Client: This site poses a mixed chemical problem: a binder has to cover a greasy patch rich in leucine and phenylalanine while accommodating the arginine and lysines around it. The target is a DUF7793 domain-containing protein from Saprospira grandis.

Its sequence is: MDCGHLSFIANSNIILLRIEANYYMEQADSLSVRKNLRILAAQKESPVYLLVDMRQIKGASAAGRKVFADKEEPLAEVCALWVKSPLSKLLGNFLLGINKPVFPAAVFKQKEKAIAWIQEQIKE

The starting minibinder is: SMSREEFAMRLFFILIGMTVEELGDFLREYGIHGDKFEDLMNRIKNAGDEAELKKVVKEVVNAIIKKLQ

The two are predicted to dock like this:
């Protein structure tokens, strides 16, 4: 995928999506991410547990955003969003309160806190 | 036209990852300026902790939603 790289976090079922620097997500990119997440999670017979590194994302088109917001075909079972600054963390979490996904989602500045939060969601 | 939920999703991708300077440019481009704007930007720049920043972030987002729907 040109938009980023998918990998499992070591010794876990958590998938890391690292979005390419300055990449602008189009609909085809978002559809590719959803498809490949499902393929990877199926290898471990697991739901999609997702950590998104969006520290360098440029943006997403309306059609790309609709794929991520689709309530009938949810992107993930749990999703943590990793961002670079406290401003982005607070903006992101406030906006997630307005447009709540059908799955647990939260924004973190620290990778390790995002991973721990996902693991807590999985136990529930 | 656009629901509050759709607008929030659009704003999420526009604002996530912006620097303070880029946020200021965005607000000015959409007509948010004057004494209120300067107060908000100074508070963001000078926030001493996350609690202060959280209060300002709420005000900024609410101002954007009101202005730019």
């Amino acid at each position: 995928m040109d938009c980023g790289h998918l990998s499992f976090i070591a010794n876990s079922n958590i998938i890391l999506l690292r979005i390419e620097a300055n990449y602008y997500m189009e609909q085809a990119d978002s559809l590719s991410v959803r498809k490949n997440l499902r393929i990877l999670a199926a290898q471990k017979e697991s739901p999609v547990y997702l950590l998104v590194d969006m520290r360098q994302i440029k943006g997403a088109s309306a059609a790309g955003r609709k794929v991520f917001a689709d309530k009938e075909e949810p992107l993930a079972e749990v999703c943590a969003l990793w961002v670079k600054s406290p401003l982005s963390k607070l903006l992101g979490n406030f906006l997630l309160g307005i447009n709540k996904p059908v799955f647990p989602a939260a924004v973190f500045k620290q990778k390790e806190k995002a991973i721990a939060w996902i693991q807590e969601q999985i136990k529930e | 036209s656009m629901s509050r939920e759709e607008f929030a999703m659009r704003l999420f991708f526009i604002l996530i990852g912006m620097t303070v300077e880029e946020l200021g440019d965005f607000l000015r481009e959409y007509g948010i300026h004057g004494d209120k704007f300067e107060d908000l930007m100074n508070r963001i720049k000078n926030a001493g902790d996350e609690a202060e920043l959280k209060k300002v972030v709420k005000e900024v987002v609410n101002a954007i939603i009101k202005k730019l729907q």

Consultant: All structures and binding effects here are model predictions, so experiments might show something different. The binder starts out using two helices. In helix 1, Phe12 lies against target Leu81, Leu95 and Leu96, and Phe13 against target Arg65 and Phe68. Helix 4 covers target Leu90, Leu91 and Phe94. Each design is compared with the best so far, which we call the reference.

Client: Binder Arg10, in helix 1, rests against target Arg65 despite their like charges. Would R10G likely compromise the binder's hold?

Consultant: Yes, likely severely, and no reliable bound arrangement emerges. Glycine removes the repulsion, but it also gives up side-chain contact and favors helices poorly, which may cost more.

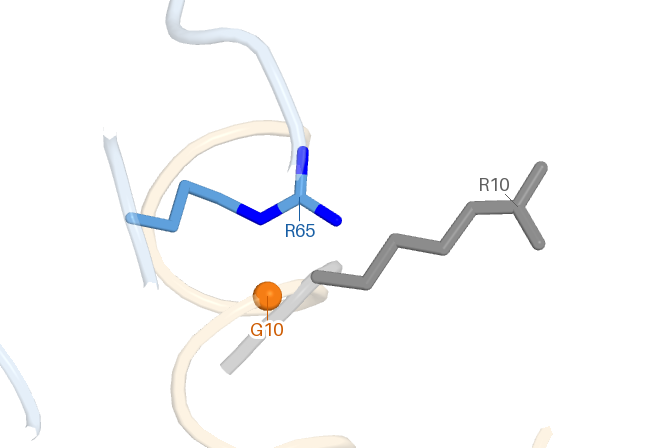
R10G beside target Arg65, with the old side chain gray, the new one orange and target residues blue. These views use one predicted model apiece and draw its polar contacts as dashes; some don't hold up in repeat predictions, and the text doesn't count them.

Client: Binder Met9, in helix 1, touches target Arg65 and Ala69, while Gly17, in a binder loop, grazes target Ser88. Does M9Q/G17N weaken binding?

Consultant: Yes, predicted binding is far weaker. The binder cannot be placed with confidence, so there are no new contacts to interpret, and neither change can be blamed alone.

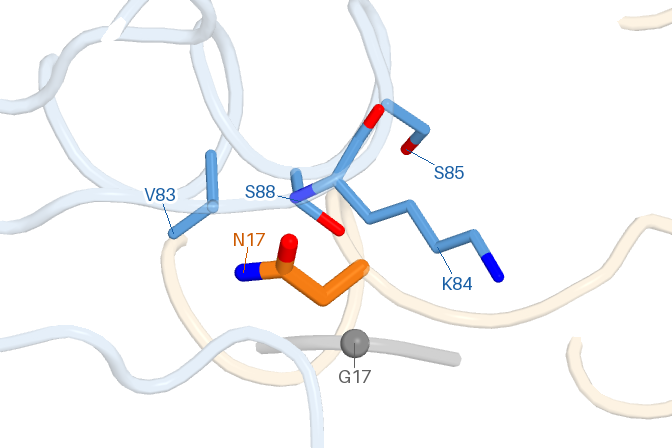
G17N overlaid on the earlier pose, near target Val83, Lys84, Ser85 and Ser88.

Client: Now pair that Met9 change with one at binder Lys54, which leans on target Leu90 from helix 4. Should M9Q/K54A be considered a gain-of-binding variant?

Consultant: Yes, it is predicted to gain binding and becomes the reference. Gln9 hydrogen-bonds to the backbone of target Arg65, and Ala54 still touches target Leu90, although binder Glu5 loses a backbone hydrogen bond with target Asn99. The new bond may help, as may removing a charge beside a leucine.

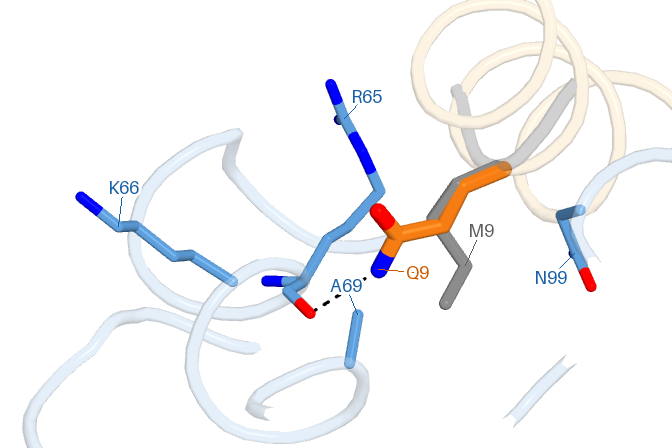
M9Q among target Arg65, Lys66, Ala69 and Asn99.

Client: Binder Gly17 brushes target Lys84 and Ser88, and binder Asn62, in helix 4, just reaches target Phe94. Tell me whether G17N/N62R gains or loses affinity.

Consultant: It loses a great deal of predicted affinity, with no dependable placement on the target. The loop might prefer glycine's flexibility here, but this pair cannot establish that.

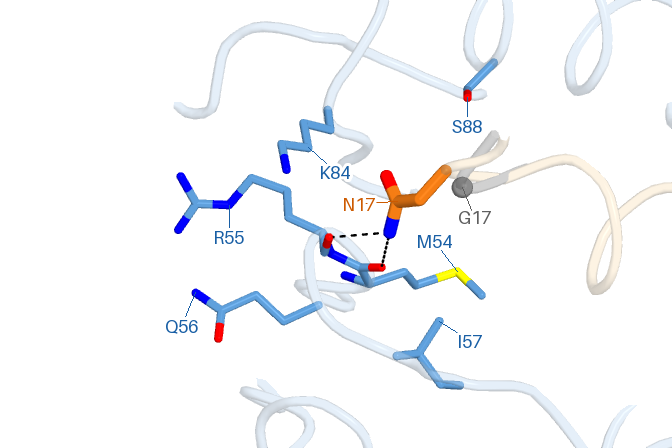
G17N with target Met54, Arg55, Lys84 and Ser88.

Client: Binder Met2 and His33 sit in loops, without lasting target contact. How would M2E/H33D change engagement?

Consultant: It strengthens modelled engagement, and both changes join the reference. Neither new residue makes steady contact, while a backbone hydrogen bond with target Ser88 shifts from binder Ile16 to Gly17. Added negative charge may suit this site's basic residues, but the contacts do not explain the gain.

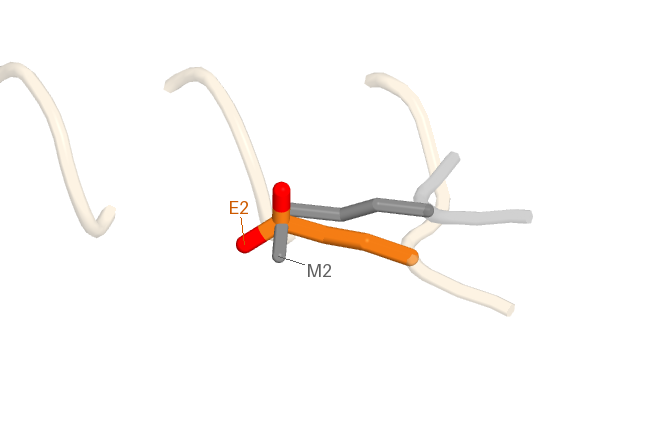
M2E, with no target residue near enough to draw.

Client: Binder Ala8, in helix 1, sits against target Ile98 and Asn99. Does A8L outperform the reference at binding?

Consultant: Yes, by a wide predicted margin, making it the new reference. Leu8 meets the same target residues, and its larger hydrocarbon side chain probably covers Ile98 more fully. Binder Arg4 and Glu5 stop resting on that pair, and the bond with target Ser88 returns to binder Ile16.

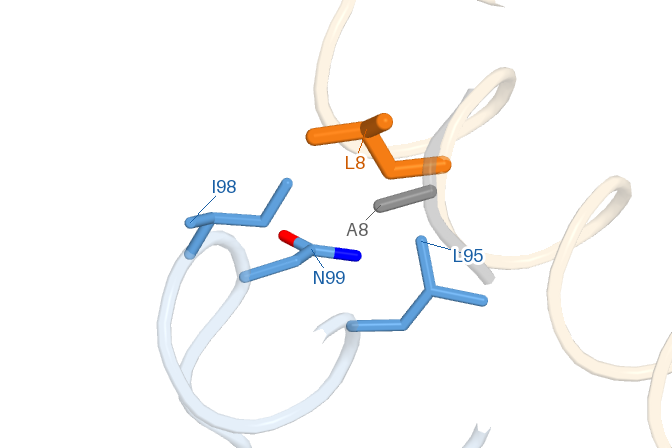
A8L beside target Leu95, Ile98 and Asn99.

Client: Binder Arg10 still lies against target Arg65, and binder Asn62 skims target Phe94. Would R10G/N62R likely compromise the hold?

Consultant: Yes, the predicted loss is large. Gly10 hardly reaches target Arg65, and Arg62 remains marginal. Contacts appear elsewhere, including a salt bridge from binder Glu6 to target Lys66, but apparently do not compensate. Lost packing or a less stable helix 1 could contribute.

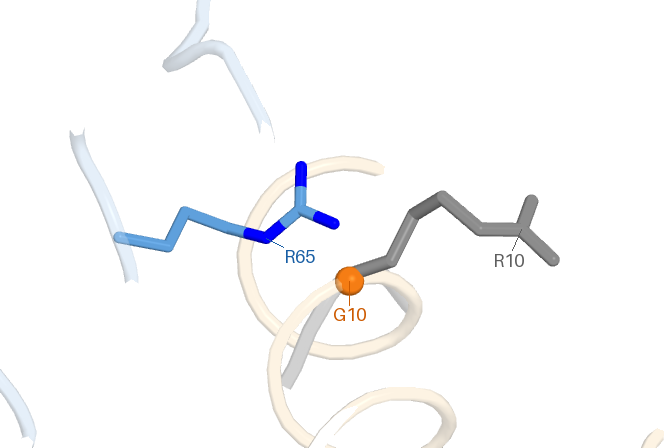
The R10G change of this pair, beside target Arg65.

Client: Take binder Asn62 alone, with its light touch on target Phe94. Does N62R weaken binding?

Consultant: No, predicted binding looks about the same, so the reference keeps Asn62. Arginine makes equally glancing contact, suggesting that this position is too peripheral for the swap to matter.

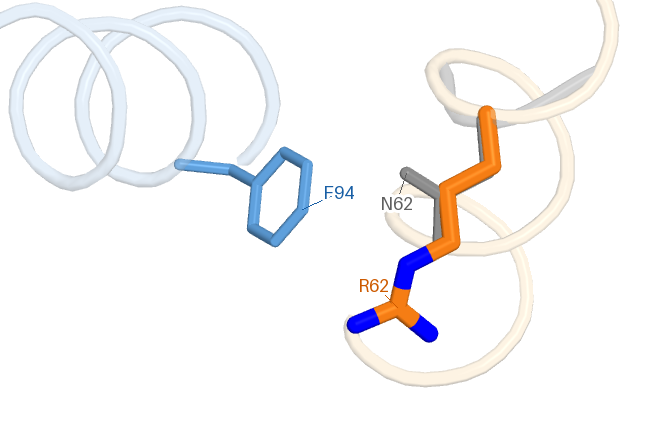
N62R near target Phe94.

Client: Binder Gly17 grazes target Lys84 and Ser88, while binder Lys45, in helix 3, has no regular target partner. Should G17N/K45E count as a gain-of-binding variant?

Consultant: No, the computed effect is neutral, and neither change is kept. Asn17 hydrogen-bonds to the backbone of target Met54 and touches target Arg55 and Lys84, while Glu45 stays out of contact. Asparagine can therefore fit here, although a neutral pair can conceal opposing effects.

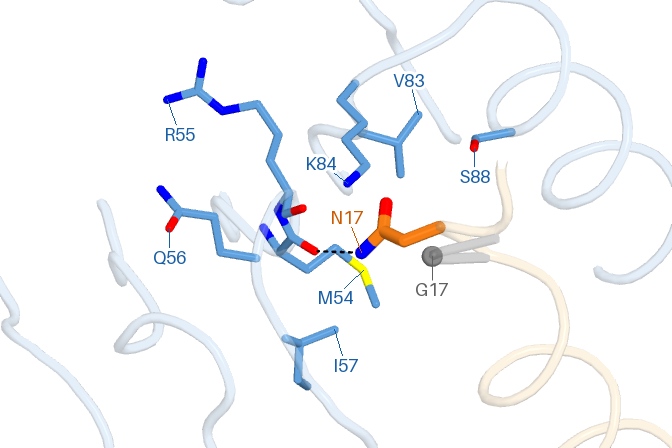
G17N among target Met54, Arg55, Lys84 and Ser88.

Client: Return to binder Arg10 and its neighbor, target Arg65. Tell me whether R10G alone gains or loses affinity in the current reference.

Consultant: It loses predicted affinity. Gly10 scarcely meets target Arg65, and binder Gln9 loses both its hydrogen bond and its packing there, though binder Glu5 gains a salt bridge to target Lys71. Arg10 may help seat this stretch of helix, outweighing the charge repulsion.

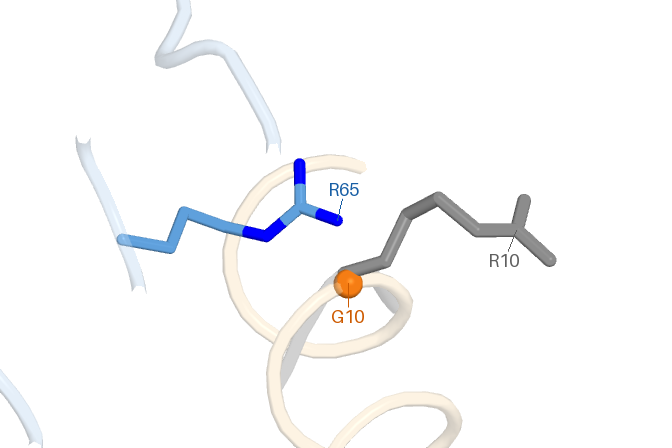
R10G next to target Arg65.

Client: Binder Lys45 makes no sustained contact with the target. How would K45E alone change engagement?

Consultant: It sharply weakens modelled engagement. Glu45 has no target partner either, yet binder Glu50 loses its salt bridge to target Lys89, and helix 4 loses contacts with target Pro86 and Leu90, despite gains along helix 1. The effect seems indirect, and it suggests that Asn17 offsets this change when they come together.

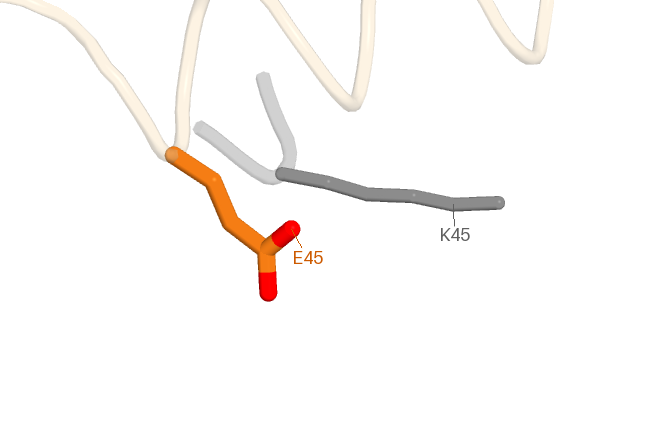
K45E with the old binder overlaid on the new pose and no target residue close enough to draw.

Client: Binder Ile44, in helix 3, also lacks steady target contact, whereas binder Arg10 meets target Arg65. Does R10G/I44A outperform the reference?

Consultant: No, it is predicted to underperform badly, without a convincing bound arrangement. R10G is already costly, and shrinking Ile44 might additionally loosen the binder's own fold.

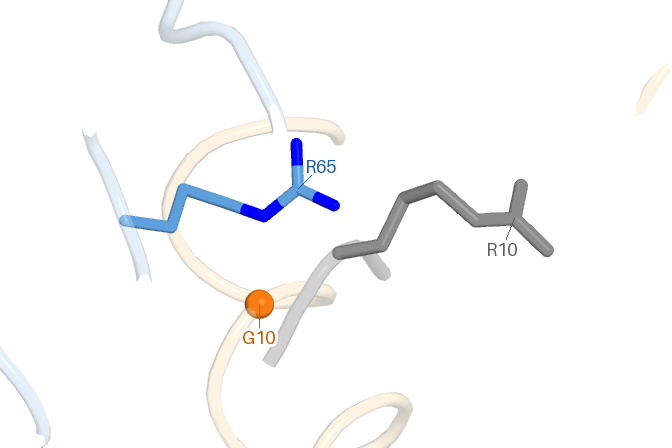
R10G from this design, with target Arg65.

Client: In helix 4, binder Glu50 forms a salt bridge with target Lys89, and binder Leu53 covers target Pro86 and Leu90. Would E50Y/L53K likely compromise the hold?

Consultant: Yes, the predicted hold is far poorer. The binder sits differently, and neither Tyr50 nor Lys53 keeps steady contact. Losing a charge pair and putting a charge against hydrophobic surface are both plausible causes.

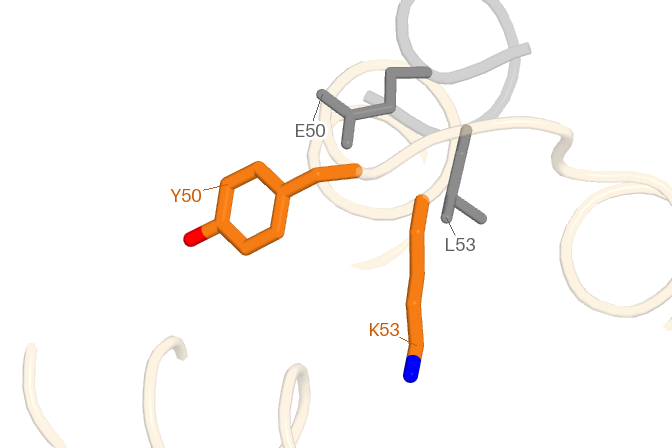
E50Y/L53K with the old binder overlaid on the new pose and no target residue within drawing range.

Client: Consider just binder Glu50, the partner of target Lys89. Does E50R weaken binding?

Consultant: Yes, predicted binding drops steeply, and the binder's placement becomes uncertain. Arginine would turn attraction to that lysine into repulsion, which supports a role for the salt bridge.

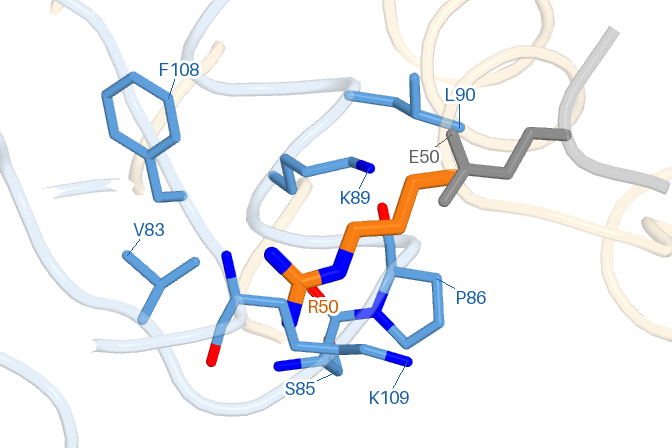
E50R overlaid on the earlier pose, near target Pro86, Lys89 and Leu90.

Client: In helix 1, binder Leu8 contacts target Ile98 and Asn99, and binder Leu11 brushes target Leu95. Should L8S/L11N be considered a gain-of-binding variant?

Consultant: No, it is expected to lose binding heavily. Ser8 touches target Leu95 and Ile98 and hydrogen-bonds to the former's backbone, but Asn11 makes no lasting contact and binder Gln9 lets go of target Arg65. A polar bond probably cannot repay the loss of two leucines' hydrophobic bulk and helix preference.

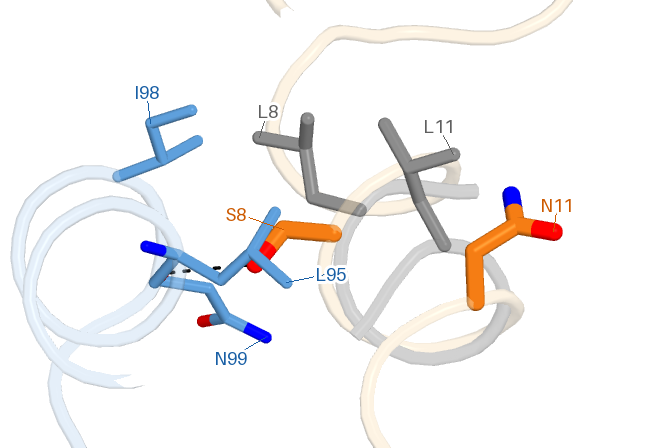
L8S/L11N with target Leu95, Ile98 and Asn99.

Client: Binder Gln9 lies against target Arg65 and bonds to its backbone. Tell me whether Q9D gains or loses affinity.

Consultant: Neither; predicted affinity is essentially unchanged, and Gln9 stays. Asp9 hydrogen-bonds to target Asn99 instead, and binder Glu5 pairs with target Lys71, perhaps balancing what is lost.

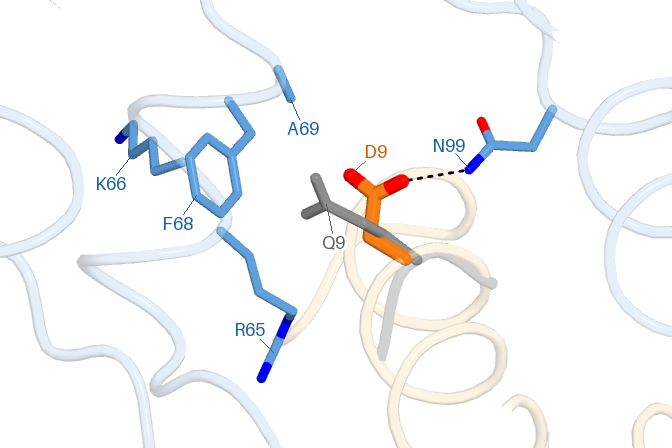
Q9D among target Arg65, Lys66, Phe68, Ala69 and Asn99.

Client: Binder Glu5, in helix 1, has a backbone hydrogen bond with target Asn99, and binder Arg10 flanks target Arg65. How would E5G/R10F change engagement?

Consultant: It greatly weakens computed engagement. Gly5 keeps the bond and Phe10 rests on target Arg65, but binder Gln9 loses its hydrogen bond and binder Ala54 leaves target Leu90, despite new packing elsewhere. Glycine may destabilize the helix, or phenylalanine may seat it differently; the two cannot be separated.

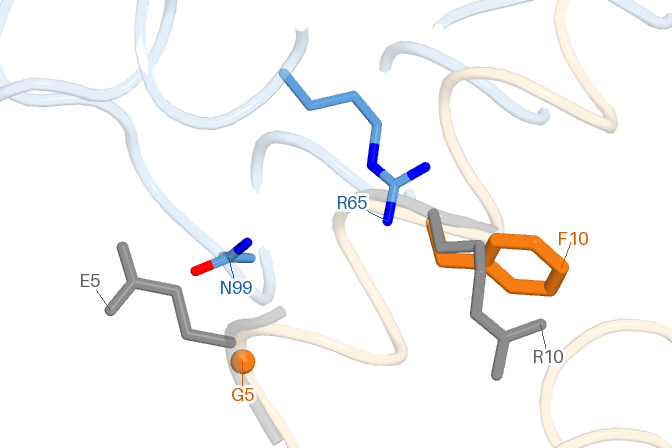
E5G/R10F with target Arg65 and Asn99.

Client: Binder Leu15, in helix 1, nestles against target Leu91. Does L15N outperform the reference?

Consultant: No, its predicted binding falls far short, with no trustworthy placement. A polar amide is probably a poor substitute for leucine against this greasy surface.

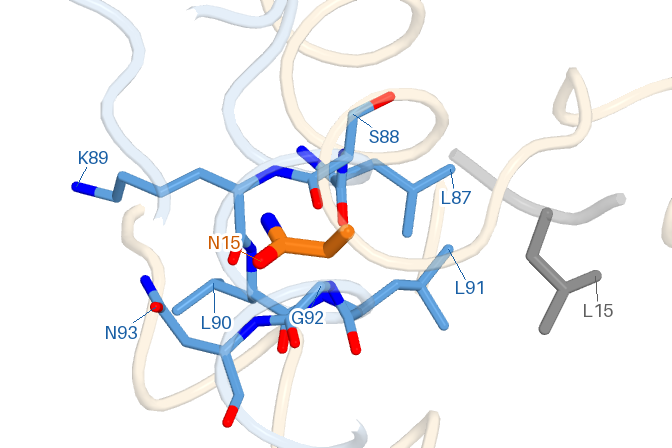
L15N overlaid on the earlier pose, near target Leu87, Ser88, Leu90 and Leu91.

Client: Which design is best overall, and what does this target want?

Consultant: The best carries M2E/A8L/M9Q/H33D/K54A. It is predicted to bind far better than the start, with a confidently modelled interface.

Its sequence is: SESREEFLQRLFFILIGMTVEELGDFLREYGIDGDKFEDLMNRIKNAGDEAELAKVVKEVVNAIIKKLQ

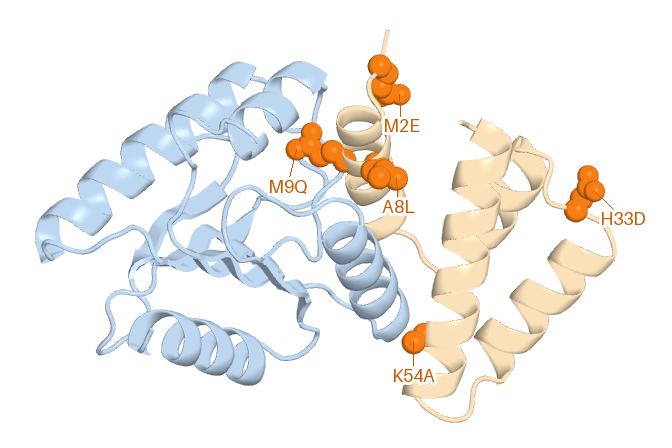
The whole final complex, with the target pale blue, the binder pale orange and side chains that differ from the start as orange spheres.

Consultant: The predictions favor a hydrophobic face on binder helix 1. Leu8 against target Ile98 is the clearest single gain, and binder Leu15 should stay nonpolar against target Leu91. Binder Phe12, Phe13 and Ile16 complete that face, while binder Leu53, Val57 and Val61 cover the patch around target Leu90 and Phe94, although none of these is changed in isolation.

Around this core, they favor an acid at binder position 50 for target Lys89, and keeping binder Arg10 despite its like-charged neighbor. Binder position 9 accepts glutamine or aspartate as a hydrogen-bonding residue. Binder Gln9 with Ala54, and Glu2 with Asp33, earn their places only as pairs.

They disfavor glycine at binder position 10, polar replacements for the interface leucines, and a positive charge at position 50. Added acid is not uniformly helpful either: K45E alone carries a large predicted cost from a position with no steady target contact.